# Tuning a nanobody against an Actinomycetes methyltransferase

The target is a methyltransferase from Actinomycetes.

Target sequence: MAGVYMPVSRRCGELLYTLVRATRPETVVEFGTSYGISTLYLAAAVRDNGTGHIVTTELSAVKLAAASANLAAAGVAEFVTLLGGDARDTLADVTGPVGFLLLDGWKDLYLPVLRLLEPVLSPGALVLADDLDFPELAGYLAHVRDPRNGYAGVSFPVDDGMELSCRV

Starting nanobody, numbered sequentially along the chain: QVQLVESGGGLVQAGGSLRLSCAASGISFEDVDVGWYRQAPGKERELVAGIDSEFGTTYYADSVKGRFTISRDNAKNTVYLQMNSLKPEDTAVYYCAAEEEGYEFYIYWGQGTQVTVSS

All structures and outcomes here are computer predictions, untested by experiment.

## CDR2 and CDR3 along the target's S60 to A66

The first round combines E54Q and Y59L in CDR2 with E99D in CDR3. The binder's E54 has no regular partner, its Y59 rests on the target's helical A65 and A66, and its E99 hydrogen-bonds to the target's S60 and touches V62. Does the trio weaken or strengthen the predicted grip?

It weakens it, leaving no reliable pose. The shorter aspartate may fail to reach S60, but no mutation can be singled out.

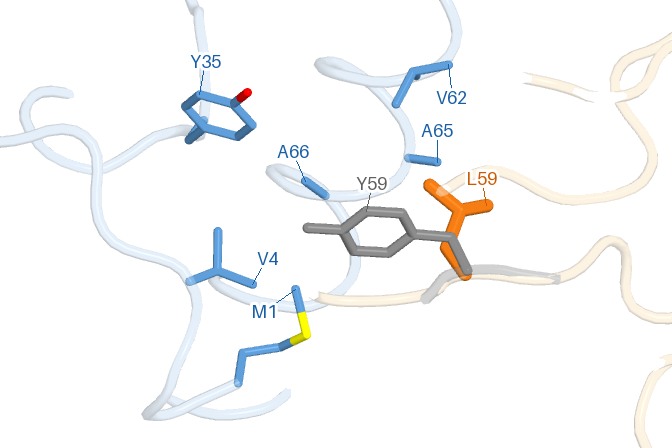
Y59L laid onto the earlier pose near the target's V62, A65 and A66, with the old side chain gray, the new one orange and target residues blue. In every panel, a dashed line is a polar contact in that particular model; some don't hold up in repeat predictions, and the text doesn't count them.

Next come E54L, E99H and F105H, the last replacing a CDR3 ring that lies against the target's L59, S60 and W106. Would they compromise the hold?

Yes, the predicted hold suffers, and the binder has no trustworthy placement. Both histidines alter contacts around the target's S60, though their effects cannot be separated.

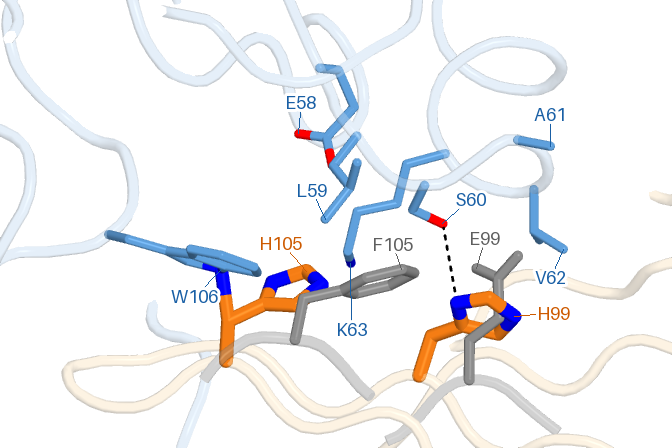
F105H and E99H beside the target's L59, S60, V62 and W106.

In CDR2, T57 only grazes the target's G3. How does T57M compare with the starting design?

It outperforms it in predicted affinity and becomes the current lead. M57 finds no lasting partner, while the binder's D33 gains a salt bridge to the target's K63, so the benefit may be indirect.

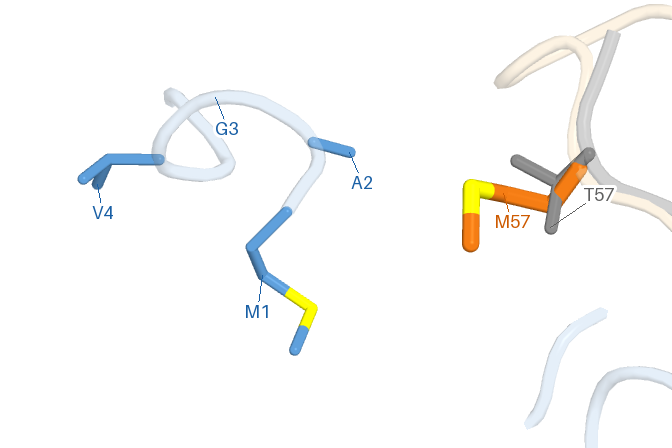
T57M near the target's M1 to V4.

In the current lead, E54 touches the target's Y35, Y59 covers its A65, A66 and A69, and CDR3's Y103 meets its E136. Do E54T, Y59R and Y103F together reduce affinity?

Yes, predicted affinity drops sharply, and no convincing pose emerges. A charged arginine seems ill suited to an alanine patch, but it is not tested alone.

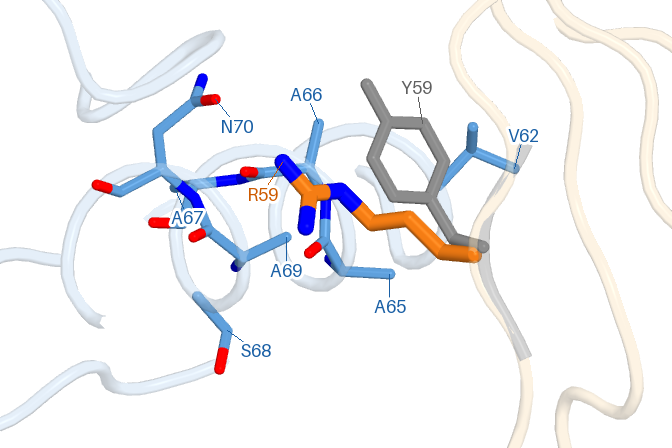
Y59R laid onto the earlier pose near the target's A65, A66 and A69.

## The loops bearing the target's Y35 and L59

The binder's F55 sits against the target's Y35. Its E101 touches W106 and forms a salt bridge with K63, and its F105 contacts L59, S60 and W106. Should F55W with E101L and F105Y count as a gain-of-binding variant?

Yes, it gains predicted binding, and all three mutations carry forward. The pose shifts: W55 lies along the target's Y5, M6 and P7 and hydrogen-bonds to the Y5 backbone, L101 meets the target's L59 and S60, and Y105 keeps to L59.

The binder's D33 moves its hydrogen bond from the target's Y35 to S60, D52 bonds to Y35, and E54 pairs with K63. Framework residues Y37 and L47 leave the target's A61. The larger ring and the leucine plausibly improve nonpolar packing, but the credit belongs to the set.

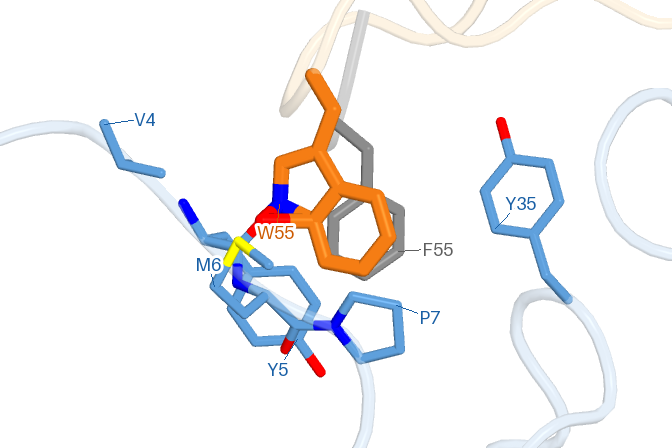
F55W by the target's Y5, M6, P7 and Y35, with the old binder laid onto the new pose.

CDR2's D52 now both touches and hydrogen-bonds to the target's Y35. Is D52N predicted to weaken or strengthen the grip?

It weakens it greatly, with no dependable pose. Asparagine is almost the same size, which suggests that the charged carboxylate matters, perhaps as a better acceptor for the tyrosine hydroxyl.

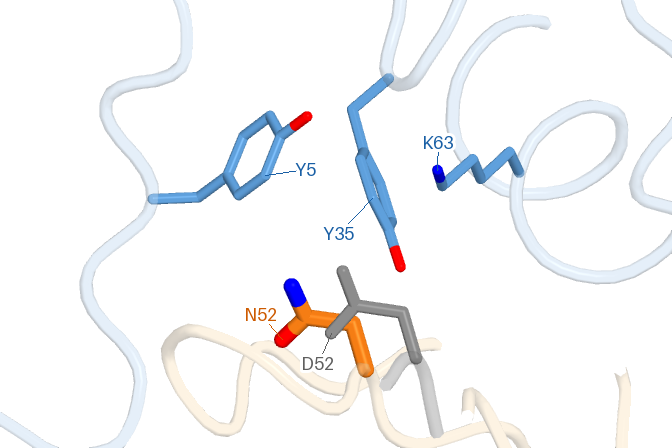
D52N near the target's Y5, Y35 and K63.

CDR3's G102 brushes the target's L59 and W106. Would G102M compromise the hold?

Yes, the modelled hold loosens. M102 only skims W106, and the neighboring Y103 loses its hydrogen bonds to the target's R88 and its contact with L109. Glycine may permit the loop shape those contacts need.

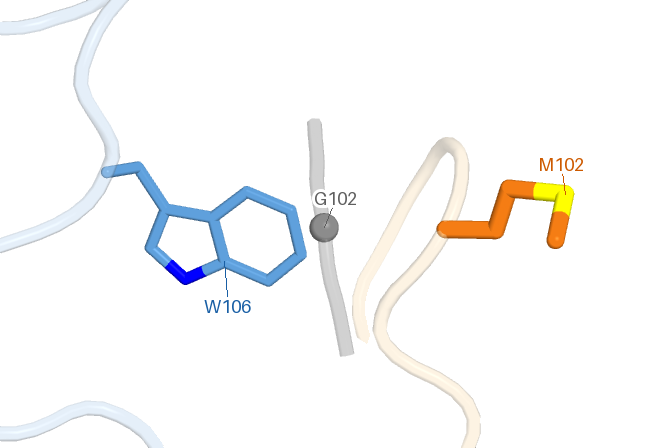
G102M beside the target's W106, with the old binder laid onto the new pose.

## The target's helix from A61, and nearby CDR2 positions

The binder's E99 nestles against the target's S60 and A61, hydrogen-bonding to S60 and to the backbone of A61 and V62. How does E99T compare with the current lead?

It falls far short in predicted affinity and cannot be placed reliably. Backbone NH groups at the start of a helix welcome a carboxylate, and threonine probably lacks both the charge and the reach.

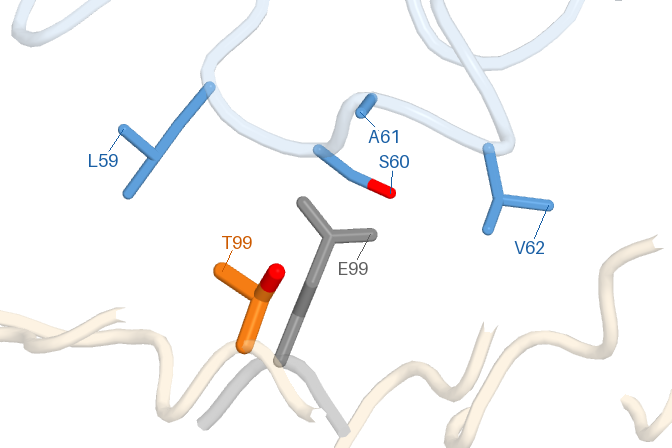
E99T beside the target's L59, S60, A61 and V62.

The binder's Y59 still spans the target's A65 and A66. Does Y59M reduce affinity?

Yes, computed affinity decreases. Methionine touches only A65, suggesting that a slim chain covers this patch less well than a broad ring.

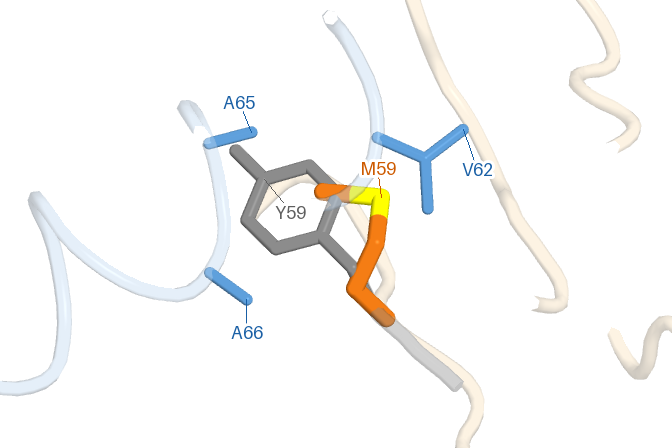
Y59M near the target's V62, A65 and A66.

CDR2's G56 makes no consistent contact with the target. Is G56D a gain-of-binding variant?

Yes, it is predicted to gain binding and joins the current lead. D56 has no regular partner either, so the contacts leave the gain unexplained.

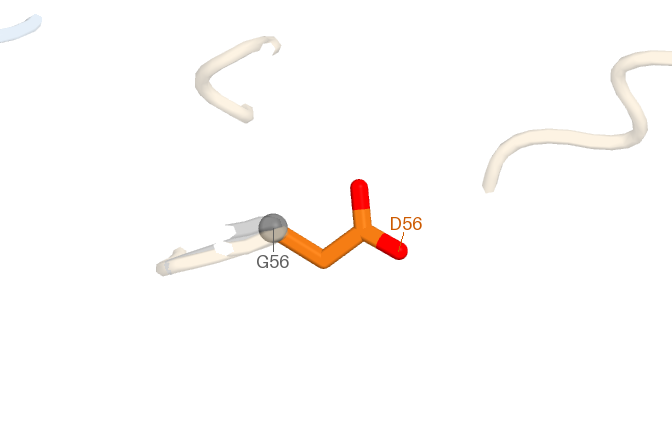
G56D, with no target residue close enough to draw.

In CDR1, the binder's G35 just reaches the target's V62, while Y59 lies on the alanine pair and Y105 on the target's L59. Do G35Y, Y59R and Y105D weaken or strengthen the grip?

They weaken the predicted grip severely, leaving no credible pose. Added bulk near V62 and charges on two nonpolar patches could each contribute.

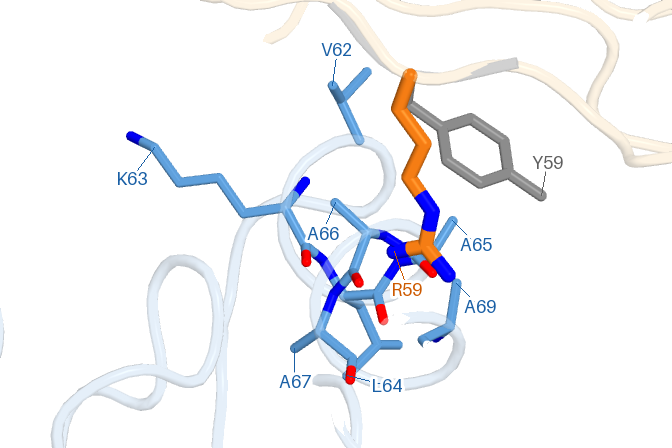
Y59R laid onto the earlier pose near the target's V62, A65 and A66.

Within CDR2, G50 skims the target's V62, D52 bonds to its Y35, and W55 covers its Y5, M6, P7 and Y35. Would G50M, D52E and W55K compromise the hold?

Yes, the predicted hold is much poorer and the placement uncertain. Losing the indole and lengthening the acid may both disturb the fit around Y35, although neither is isolated.

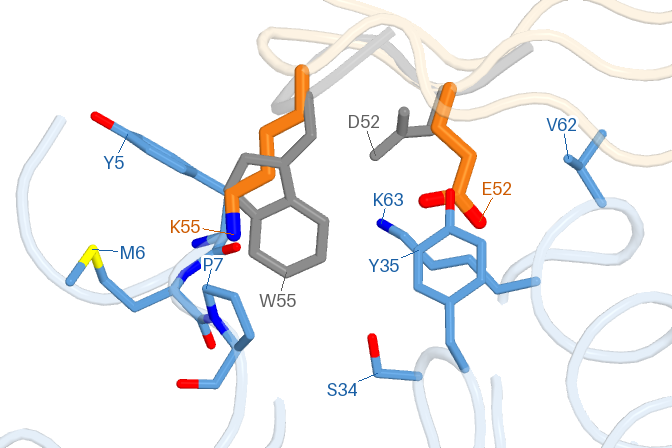
W55K and D52E laid onto the earlier pose near the target's Y5, P7 and Y35.

## CDR3's tip, CDR1 and the nonpolar patches

CDR1's V34 lightly touches the target's V62, and CDR3's E100 has no steady partner. Y103 bonds to the target's R88 through both backbone and side chain, and leans on R88, D108 and L109. How does the V34T, E100K and Y103P variant compare with the current lead?

It comes out ahead in predicted affinity, and all three are kept. T34 and K100 add no contacts, while P103 retains the backbone bond to R88 and sits against the target's W106 and D108. Proline may stiffen the loop helpfully, though its share of the gain is unknown.

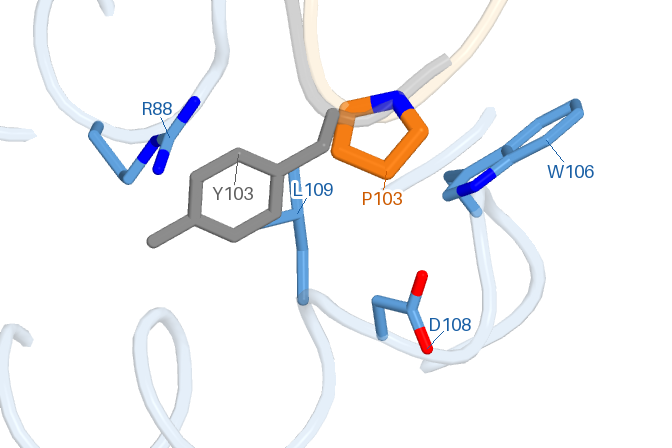
Y103P among the target's R88, W106, D108 and L109.

CDR1's E30 has no lasting contact with the target. Does E30R reduce affinity?

No, predicted affinity stays about level, and the current lead keeps E30. Arginine also finds no partner, which may be why reversing the charge matters little.

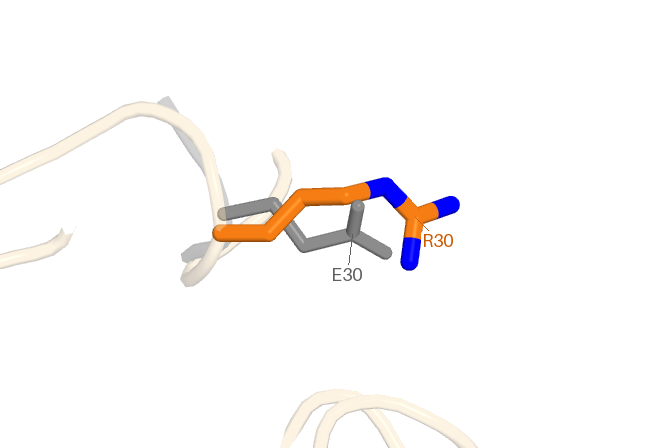
E30R, with no target residue close enough to draw.

The binder's Y105 rests on the target's L59. Should Y105M be considered a gain of binding?

No, it loses a great deal of predicted binding. M105 still touches L59, but W55 comes away from the target's Y35 and P103 from its D108. The ring may help set the angle of the whole binder.

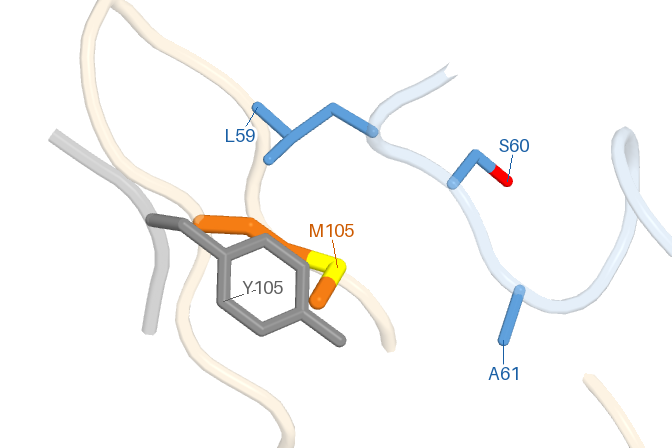
Y105M beside the target's L59, S60 and A61.

CDR1's F29 makes no regular contact with the target. Does F29V weaken or strengthen the grip?

Neither: the modelled grip is essentially unchanged, and F29 stays. Valine is likewise uninvolved in the interface.

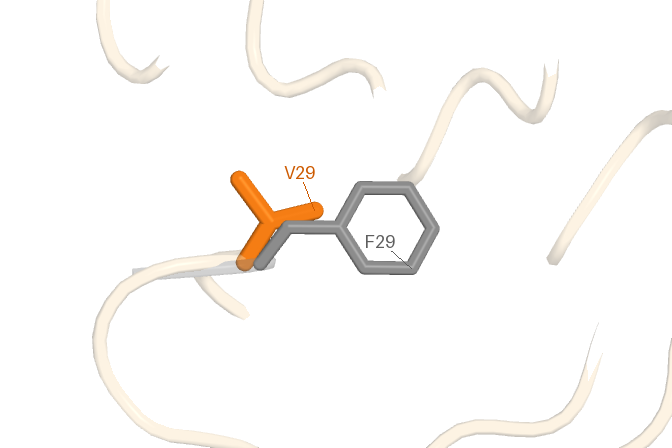
F29V, with no target residue close enough to draw.

Would Y59P, replacing the binder's ring over the target's A65 and A66, compromise the hold?

Yes, the predicted hold slackens. Proline touches both alanines and D33 gains contact with the target's V62, but L101 leaves the target's L59. Proline may distort the binder's backbone here, so reaching the alanines appears insufficient.

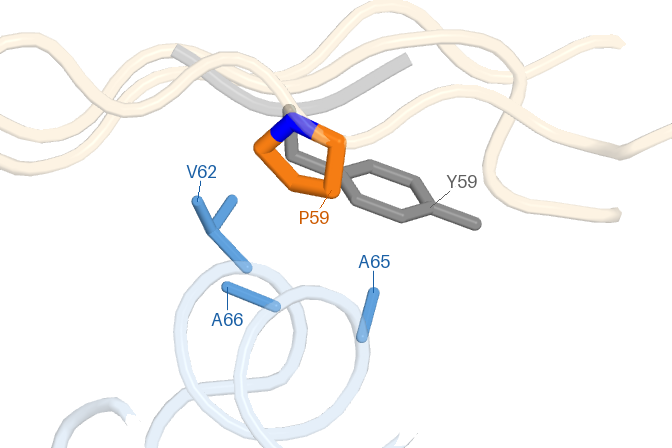
Y59P near the target's V62, A65 and A66.

## The whole interface

The best design carries V34T, F55W, G56D, T57M, E100K, E101L, Y103P and F105Y. Its predicted binding is far better than the starting design's, and its interface is modelled with confidence.

Final sequence: QVQLVESGGGLVQAGGSLRLSCAASGISFEDVDTGWYRQAPGKERELVAGIDSEWDMTYYADSVKGRFTISRDNAKNTVYLQMNSLKPEDTAVYYCAAEKLGPEYYIYWGQGTQVTVSS

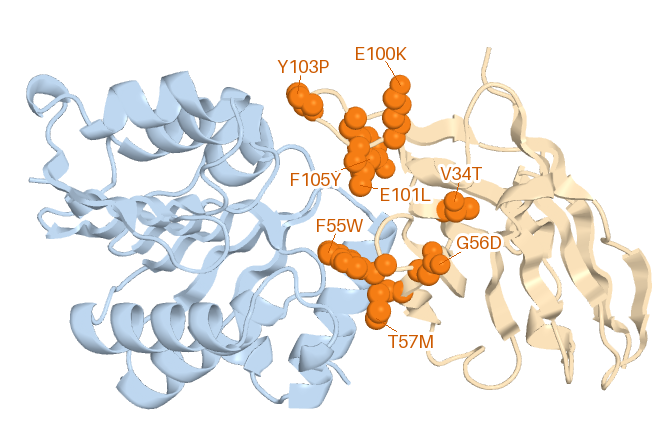
The final complex, with the target pale blue, the binder pale orange and side chains that differ from the start as orange spheres.

The predictions favor acidic anchors on the binder: E99 at the target's S60 and the A61–V62 backbone, and D52 at its Y35. Neutral replacements at either position are heavily penalized. D33 also links to the target's S60 and K63, though it is never varied.

Around those anchors, they favor tyrosine at binder position 59 over the target's A65 and A66, and an aromatic ring at 105 against its L59. W55 on the target's P7 and Y35, L101 on its L59 and S60, and P103 by its R88, W106 and D108 are supported only as parts of combinations. M57, which ends up against Y35, and D56 each improve the prediction individually.

The changes to avoid are removing those anchoring carboxylates, trading either tyrosine for methionine, and putting proline at binder position 59 or a bulky side chain at 102. Positions 29 and 30 appear tolerant, but the mutations tried there bring no predicted gain.